# Fitting a nanobody around a tryptophan

Let us begin with a tryptophan. It sits on a strand of our target, a bacterial DUF559 domain-containing protein, with charged residues nearby and a hydrophobic patch to one side. We will follow a nanobody across this surface, comparing each design with the current lead, the best one so far. The structures and binding effects, however plausible, were all computed, and none was measured.

The target sequence: MRSTRNHQRERSLRRDQTEAECVLWQHLRDRRLLGRKFRRQHRIGPYFADFACLEAALVIELDGSQHLTQQRHDGARTRFLETQGYRVLRFWNDDVLRETNVVLTAITAALAPHPPLY

The starting nanobody: QVQLVESGGGLVQAGGSLRLSCAASGSTFTLDNMGWYRQAPGKQREVVATSTRNGITAYADSVKGRFTISRDNDKNTVDLQMNNLKPEDTADYYCRAKDLGGRRGSEDYWGQGTQVTVSS

The two are predicted to dock like this:
């Protein structure tokens, strides 16, 4: 009984993670966002970035992706990617699923040139 | 572990302004995303504004141009300046943060909330 409920919850969490990746990819694929090329599961050193735009040195990480077995390394993963020159944007899966426009607005802002500071 | 404490809520007339503040405290942490969410009675919690660690912000369409999120990474605070408030902004407002510094990986934290009531 408890084991069955735990498996159902685990499957639901994994389904949400996979669905969030699919939802976001539909907006990033084929240069659909500002004409920029995104790649899925792109290798950078010992890690695979969920999404990467090499032109903009931008990595996008979805919370929960790859993390069921590697959770205690998220800070090290982020620091490594940043030492390699990437900006790392991380989004909550529920925001990707339910607030997709907000996520896309943030990604679009990261892709656009930063205005001069005065 | 991290504790998030919101402040600044209250009653205000339509057209008025409020500033919400969220302070993170606790032992050894490195905050990634921070954001403000709200929940009106009988509705699902929704995003209001988010800020990445790199300073990239995003807003729900319903608040864009009226609300401004800002962070102070030295003080570990995130604020929400709310201008031109409308009755539909009435809700409980919650601070959310992702901490990357946990022993078991990143952790997702919520504050207890602060009530905003906008009277017509």
């Amino acid at each position: 009984m408890r084991s069955t409920r735990n498996h159902q919850r685990e499957r639901s969490l994994r389904r949400d993670q996979t669905e969030a990746e699919c939802v976001l990819w539909q907006h990033l694929r084929d240069r659909r966002l500002l004409g920029r090329k995104f790649r899925r599961q792109h290798r950078i050193g010992p890690y695979f970035a969920d999404f990467a735009c090499l032109e903009a040195a931008l990595v996008i990480e979805l919370d929960g992706s790859q993390h069921l077995t590697q959770q205690r390394h998220d800070g090290a993963r982020t620091r490594f990617l940043e030492t390699q020159g990437y900006r790392v944007l991380r989004f909550w899966n529920d925001d990707v699923l339910r607030e997709t426009n907000v996520v896309l607005t943030a990604i679009t802002a990261a892709l656009a040139p930063h205005p001069p500071l005065y | 572990q991290v504790q998030l404490v919101e402040s600044g809520g209250g009653l205000v007339q339509a057209g008025g302004s409020l500033r919400l503040s969220c302070a993170a405290s606790g032992s050894t942490f490195t905050l990634d995303n921070m954001g403000w969410y709200r929940q009106a009675p009988g509705k699902q919690r929704e995003v209001v504004a988010t800020s990445t660690r790199n300073g990239i912000t995003a807003y729900a369409d319903s608040v864009k141009g009226r609300f401004t999120i800002s962070r102070d990474n030295d003080k570990n605070t995130v604020d929400l300046q709310m201008n031109n408030l409308k009755p539909e902004d009435t809700a409980d407002y919650y601070c959310r943060a992702k901490d990357l510094g946990g022993r078991r990986g990143s952790e997702d934290y919520w504050g207890q909330g602060t009530q905003v009531t906008v009277s017509s």

Numbering runs sequentially along each chain, without an antibody scheme.

## The central strand and its flanks

The first design combined Asn33Leu in CDR1 with Leu100Phe and Asp108Leu in CDR3. Asn33 had hydrogen-bonded to the backbone of the target's Arg90 and rested on our tryptophan, Trp92. Leu100 had touched the target's Thr78, and Asp108 had hydrogen-bonded to Trp92. These substitutions made the nanobody bind far worse in the prediction, with no reliable pose. Lost hydrogen bonding was a plausible cause, but no single substitution could be blamed.

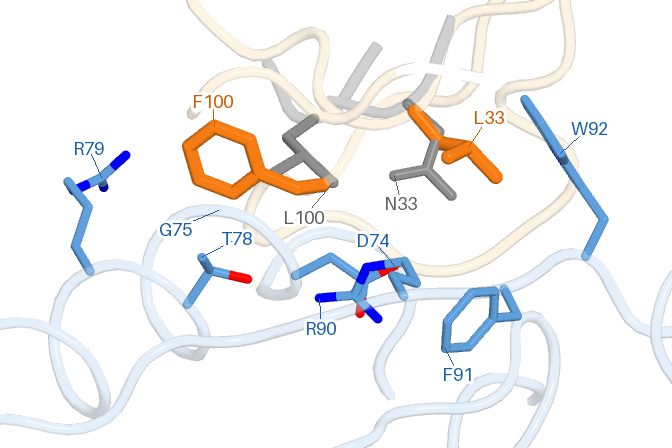
Leu100Phe and Asn33Leu laid onto the earlier pose near Thr78, Arg90 and Trp92, with old side chains gray, new ones orange and target residues blue. Throughout, dashed lines are the polar contacts of just the one model drawn; the text follows the consensus of the predictions, so the two can differ.

Leu100Met changed only the residue lying against the target's Thr78. It was classed as reducing predicted affinity. Methionine kept that contact and reached Asp74 too, but its flexibility may have cost more than the reach gained.

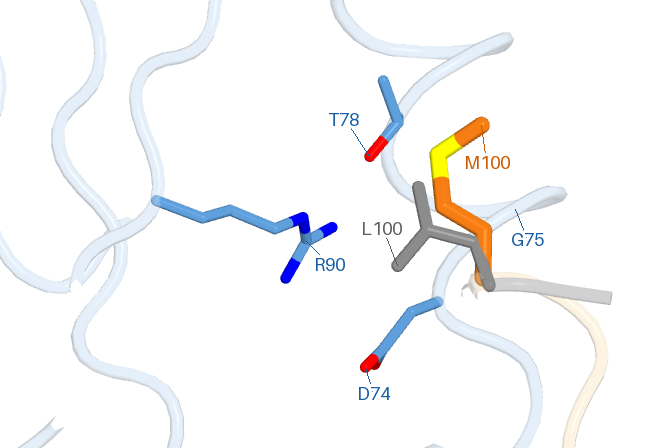
Leu100Met beside the target's Asp74 and Thr78.

Over in CDR2, Ile56Phe replaced a residue nestled against the target's Leu89, Ala106 and Ala110. Given this substitution, the model expected diminished binding. The ring reached Arg87 and Ala109 but left Ala106, suggesting that a compact, branched side chain fitted this patch better.

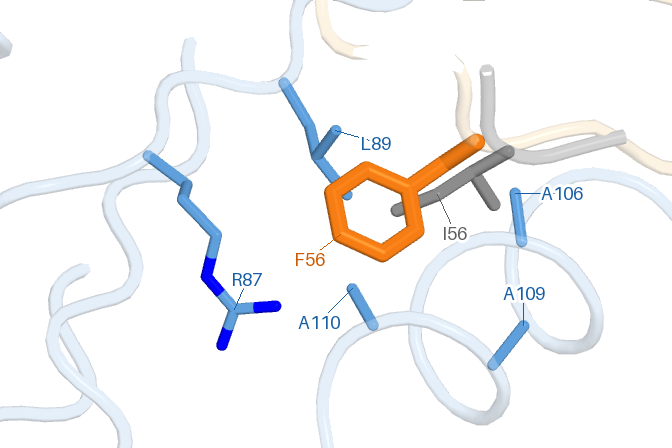
Ile56Phe among the target's Arg87, Leu89, Ala106, Ala109 and Ala110.

## The charges around Trp92

Asp32Gly removed a CDR1 side chain that formed a salt bridge with the target's Arg90. In this variant, predicted binding was far weaker than in the current lead, and no dependable pose emerged. Glycine cannot pair with arginine, and it may also have loosened the loop.

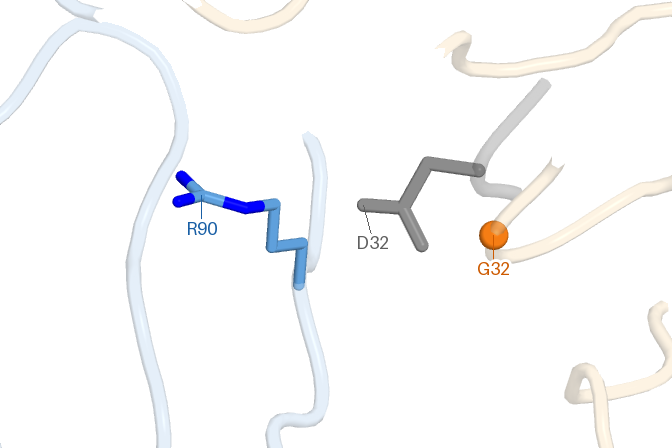
Asp32Gly next to the target's Arg90.

Arg96Gln altered a CDR3 residue that lay against the target's Trp92 and paired with Asp94. It made the modelled nanobody bind far worse, leaving its placement uncertain. Glutamine is polar but neutral, so the missing charge was a likely cause.

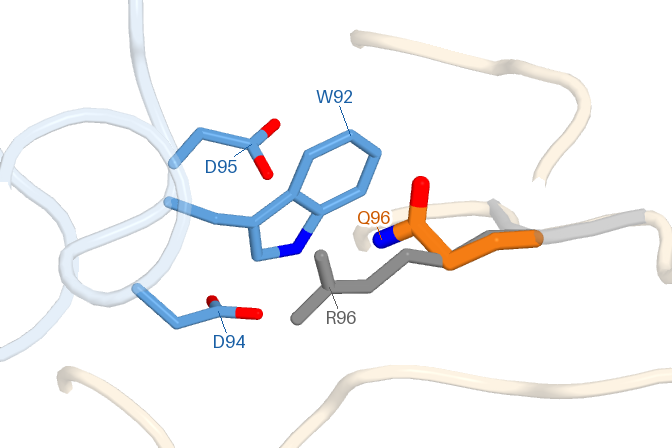
Arg96Gln laid onto the earlier pose near the target's Trp92, Asp94 and Asp95.

Nearby, Lys98Trp replaced a lysine that touched the target's Trp92 and formed a salt bridge with Asp63. This design was classed as strongly reducing predicted affinity, and it lacked a trustworthy pose. Either the lost charge or the bulky ring could have been responsible.

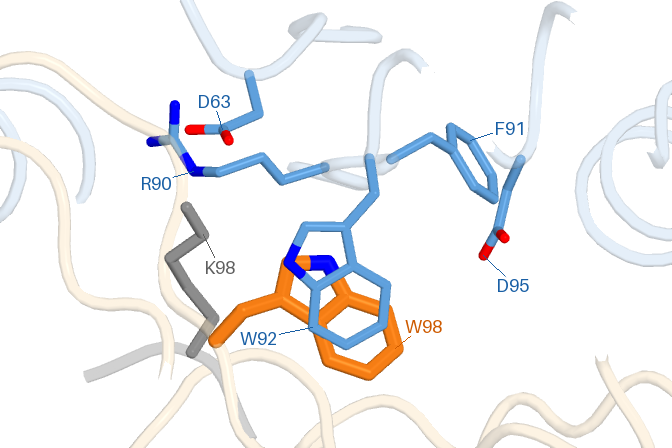
Lys98Trp laid onto the earlier pose near the target's Asp63, Arg90 and Trp92.

## The hydrophobic patch and the CDR3 edge

The next design brought together Ile56Trp, Arg104Ser and Ser106Arg. Ile56 had occupied the target's Leu89 patch, Arg104 had grazed Gln71 and Arg72, and Ser106 had hydrogen-bonded to Asp74. With these substitutions, the model expected diminished binding.

Trp56 reached the target's Arg87 but left Ala106, as phenylalanine had, and neither new CDR3 residue made steady contact. The pose shifted, and the nanobody's Asn54 gained a hydrogen bond to Glu82 while its Arg53 lost the salt bridge there. The large ring may have contributed, though its effect was not isolated.

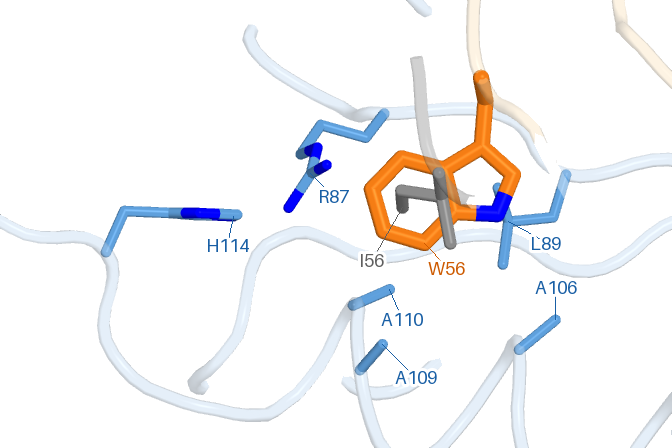
Ile56Trp near the target's Arg87, Leu89, Ala106 and Ala110.

## The ring of Trp92 and the neighbouring backbone

Ala97Asp changed a CDR3 residue that only brushed the target's Trp92. In this variant, computed binding was far weaker than in the current lead, with no convincing pose. So slight a contact explained little, although a partly buried charge might have disturbed the loop.

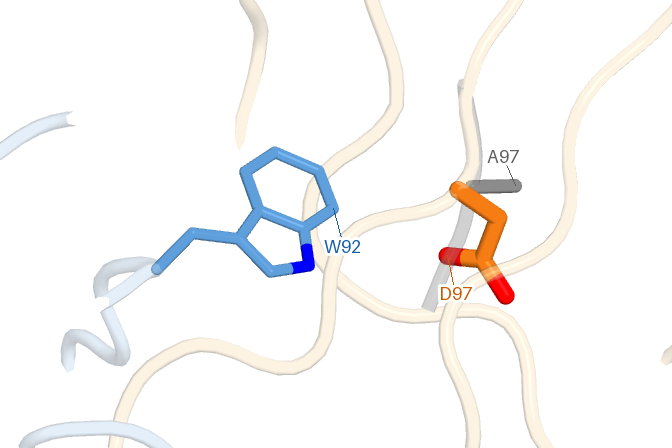
Ala97Asp laid onto the earlier pose beside the target's Trp92.

Arg96Phe returned to the arginine that contacted the target's Trp92 and Asp94. It made the nanobody bind far worse in the prediction, and no firm pose was found. A ring might stack on tryptophan, but it offers an aspartate no counter-charge.

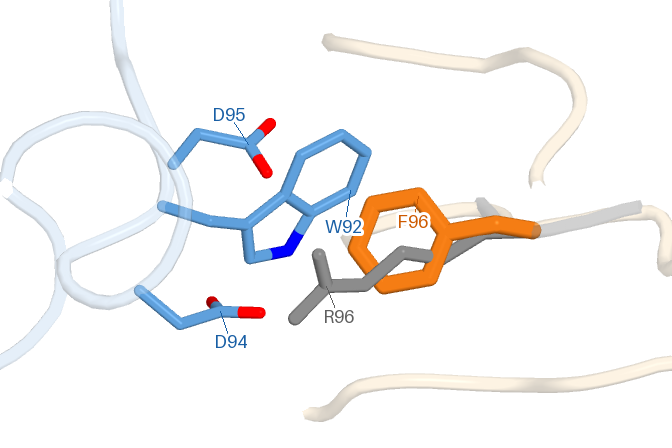
Arg96Phe laid onto the earlier pose near the target's Trp92 and Asp94.

Asn33Gln lengthened the amide that touched the target's Trp92 and bonded to the Arg90 backbone. It was classed as lowering predicted affinity. Both interactions survived, with added packing on Arg90, so the contacts did not explain the loss. Perhaps the longer side chain fitted with some strain.

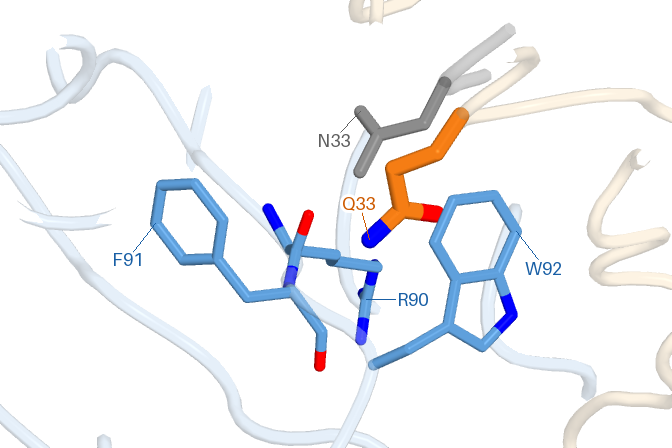
Asn33Gln beside the target's Arg90, Phe91 and Trp92.

Arg96Trp put a larger ring in place of the arginine between the target's Trp92 and Asp94. Given this substitution, the model expected greatly diminished binding and could not place the nanobody reliably. Glutamine, phenylalanine and tryptophan differ widely, but all lack the positive charge, which pointed to the salt bridge.

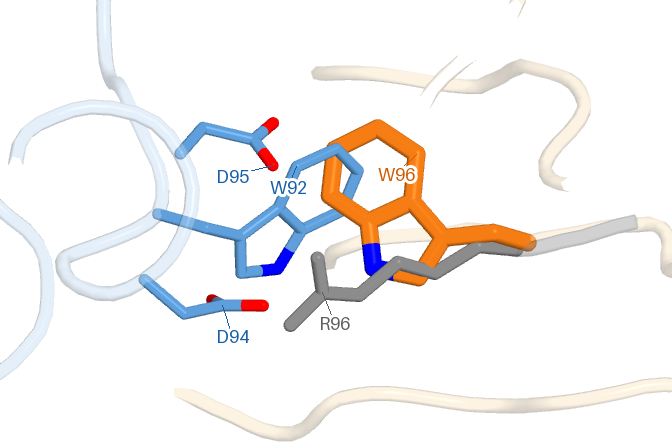
Arg96Trp laid onto the earlier pose near the target's Trp92 and Asp94.

Asn33Tyr again replaced the asparagine at the target's Arg90 backbone and Trp92. In this variant, predicted binding was far weaker than in the current lead, without a credible pose. Together with the glutamine result, this suggested a tight space suited to a short amide.

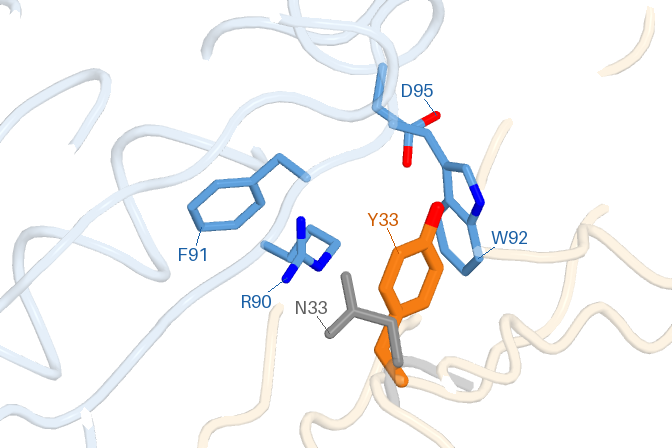
Asn33Tyr laid onto the earlier pose near the target's Arg90, Phe91 and Trp92.

## Glu82, Thr78 and Arg90

Arg53Lys exchanged one positive residue for another in CDR2, where arginine had paired with the target's Glu82. It made the modelled nanobody bind better, and this design became the current lead. Lysine kept the same salt bridge, so the contacts left the gain unexplained, though its smaller tip may have fitted more easily.

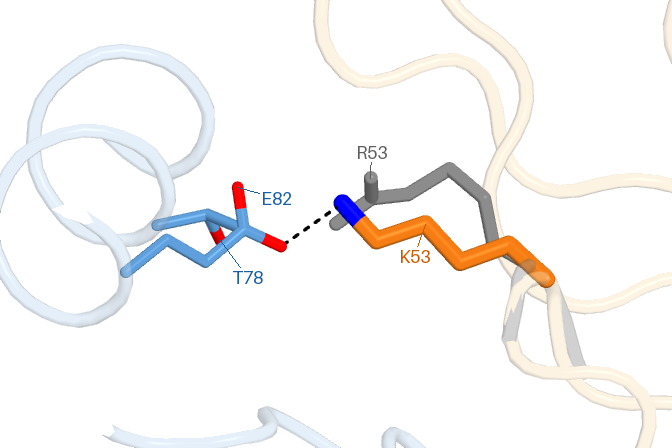
Arg53Lys near the target's Thr78 and Glu82.

Onto that lead went Asp32Thr, Ala97Val and Leu100Trp. Asp32 had paired with the target's Arg90, Ala97 had skimmed Trp92, and Leu100 now touched both Thr78 and Arg90. The combination was classed as sharply reducing predicted affinity, gave no reliable pose and was set aside. Losing the Arg90 salt bridge would fit the earlier glycine result, but the other substitutions could also have mattered.

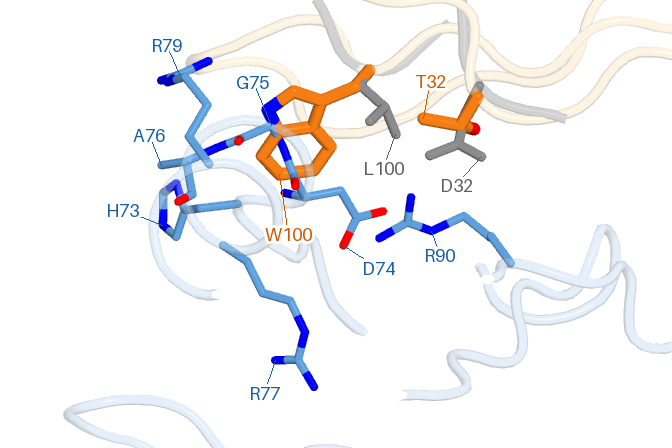
Leu100Trp and Asp32Thr laid onto the earlier pose near the target's Asp74, Gly75 and Arg90.

## From Trp92 to the surrounding helices

Gly35Val added a side chain at a CDR1 position with no steady target contact. Given this substitution, the model expected improved binding, and valine joined Lys53 in the current lead. It packed against the target's Trp92, probably filling a gap. The nanobody's Tyr37 gave up its contact with that ring, while its Val47 gained a backbone hydrogen bond to the target's Glu99.

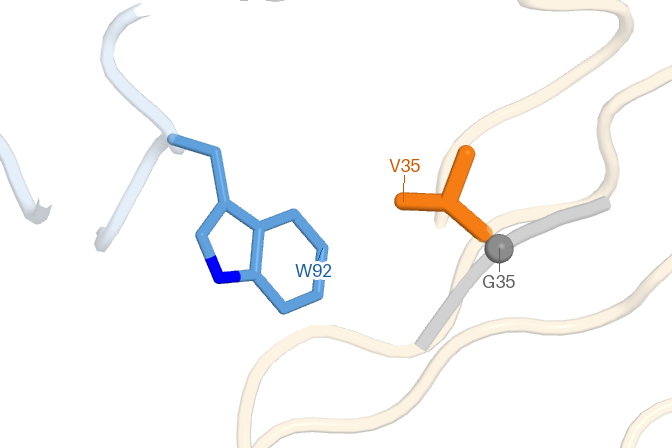
Gly35Val beside the target's Trp92.

Ser106Gly trimmed a CDR3 serine that hydrogen-bonded to the target's Asp74 and, backbone to backbone, to Gln71. In this variant, predicted binding was about as strong as in the current lead, which stayed in place. The glycine backbone bonded to the target's His67 instead, suggesting that this edge could trade one contact for another.

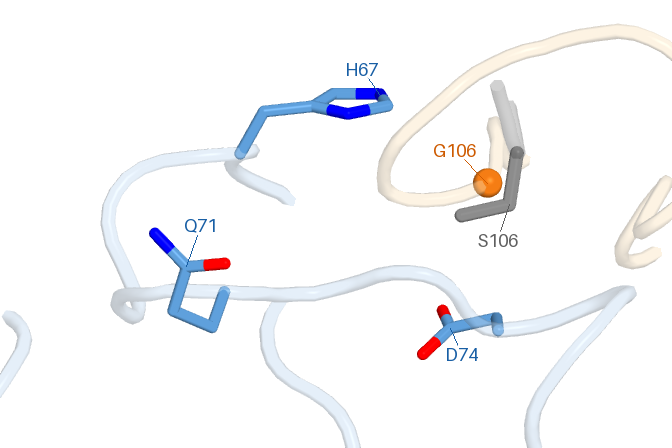
Ser106Gly near the target's His67, Gln71 and Asp74.

Then came Thr50Tyr and Asn54Met in CDR2, with Ala97Leu in CDR3. The old residues had made only glancing contact with the target: Thr50 with Val102, Asn54 with Arg87, Val88 and Leu89, and Ala97 with Trp92. Together, the substitutions made the nanobody bind better in the prediction, and all were kept.

Tyr50 packed against the target's Phe91, Trp92 and Val102 and hydrogen-bonded to Asp95. Met54 settled against Leu58, Arg87 and Leu89, while Leu97 still only brushed Trp92. The CDR3 backbone also gained hydrogen bonds to the target's Arg72 and His73. Fuller packing was a plausible reason for the gain, but no substitution could take the credit alone.

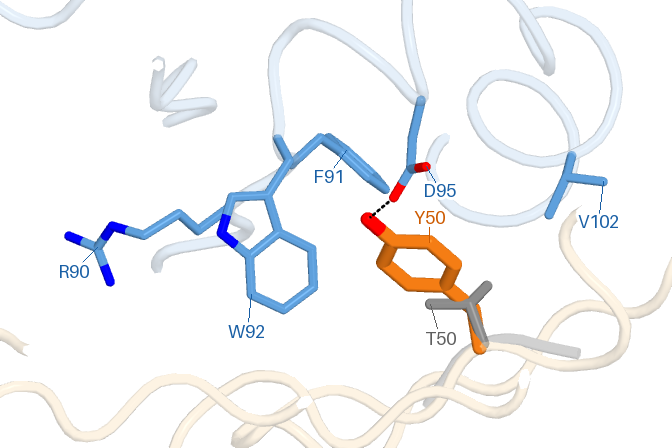
Thr50Tyr among the target's Phe91, Trp92, Asp95 and Val102.

## The whole interface

That design was the best overall, carrying Gly35Val, Thr50Tyr, Arg53Lys, Asn54Met and Ala97Leu. It was predicted to bind far better than the starting nanobody, with a confidently modelled interface.

Its sequence: QVQLVESGGGLVQAGGSLRLSCAASGSTFTLDNMVWYRQAPGKQREVVAYSTKMGITAYADSVKGRFTISRDNDKNTVDLQMNNLKPEDTADYYCRLKDLGGRRGSEDYWGQGTQVTVSS

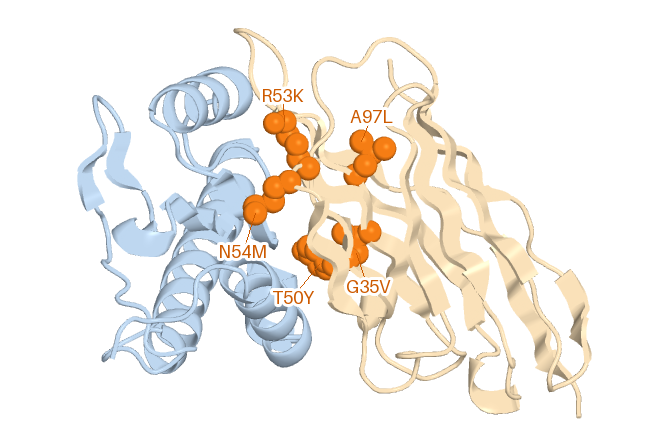
The final complex, with the target pale blue, the nanobody pale orange and side chains that differ from the start as orange spheres.

So what does this target want? The predictions favored a binder that surrounds Trp92 and pairs with the charges beside it. That meant an acid at binder position 32 for Arg90, a short amide at 33 for the Arg90 backbone, and positive side chains at 96 and 98 for Asp94 and Asp63. Lysine was preferred at 53, facing Glu82. Asp108 hydrogen-bonded to Trp92, although it was never changed alone.

The predictions also favored added packing where contact had been sparse: valine at 35 and, as a group, tyrosine at 50, methionine at 54 and leucine at 97. Already fitted positions did best with isoleucine at 56 and leucine at 100, while 106 tolerated glycine. They argued against removing the central salt bridges, placing an acid at 97, or putting aromatic rings at 33, 56, 96 or 98.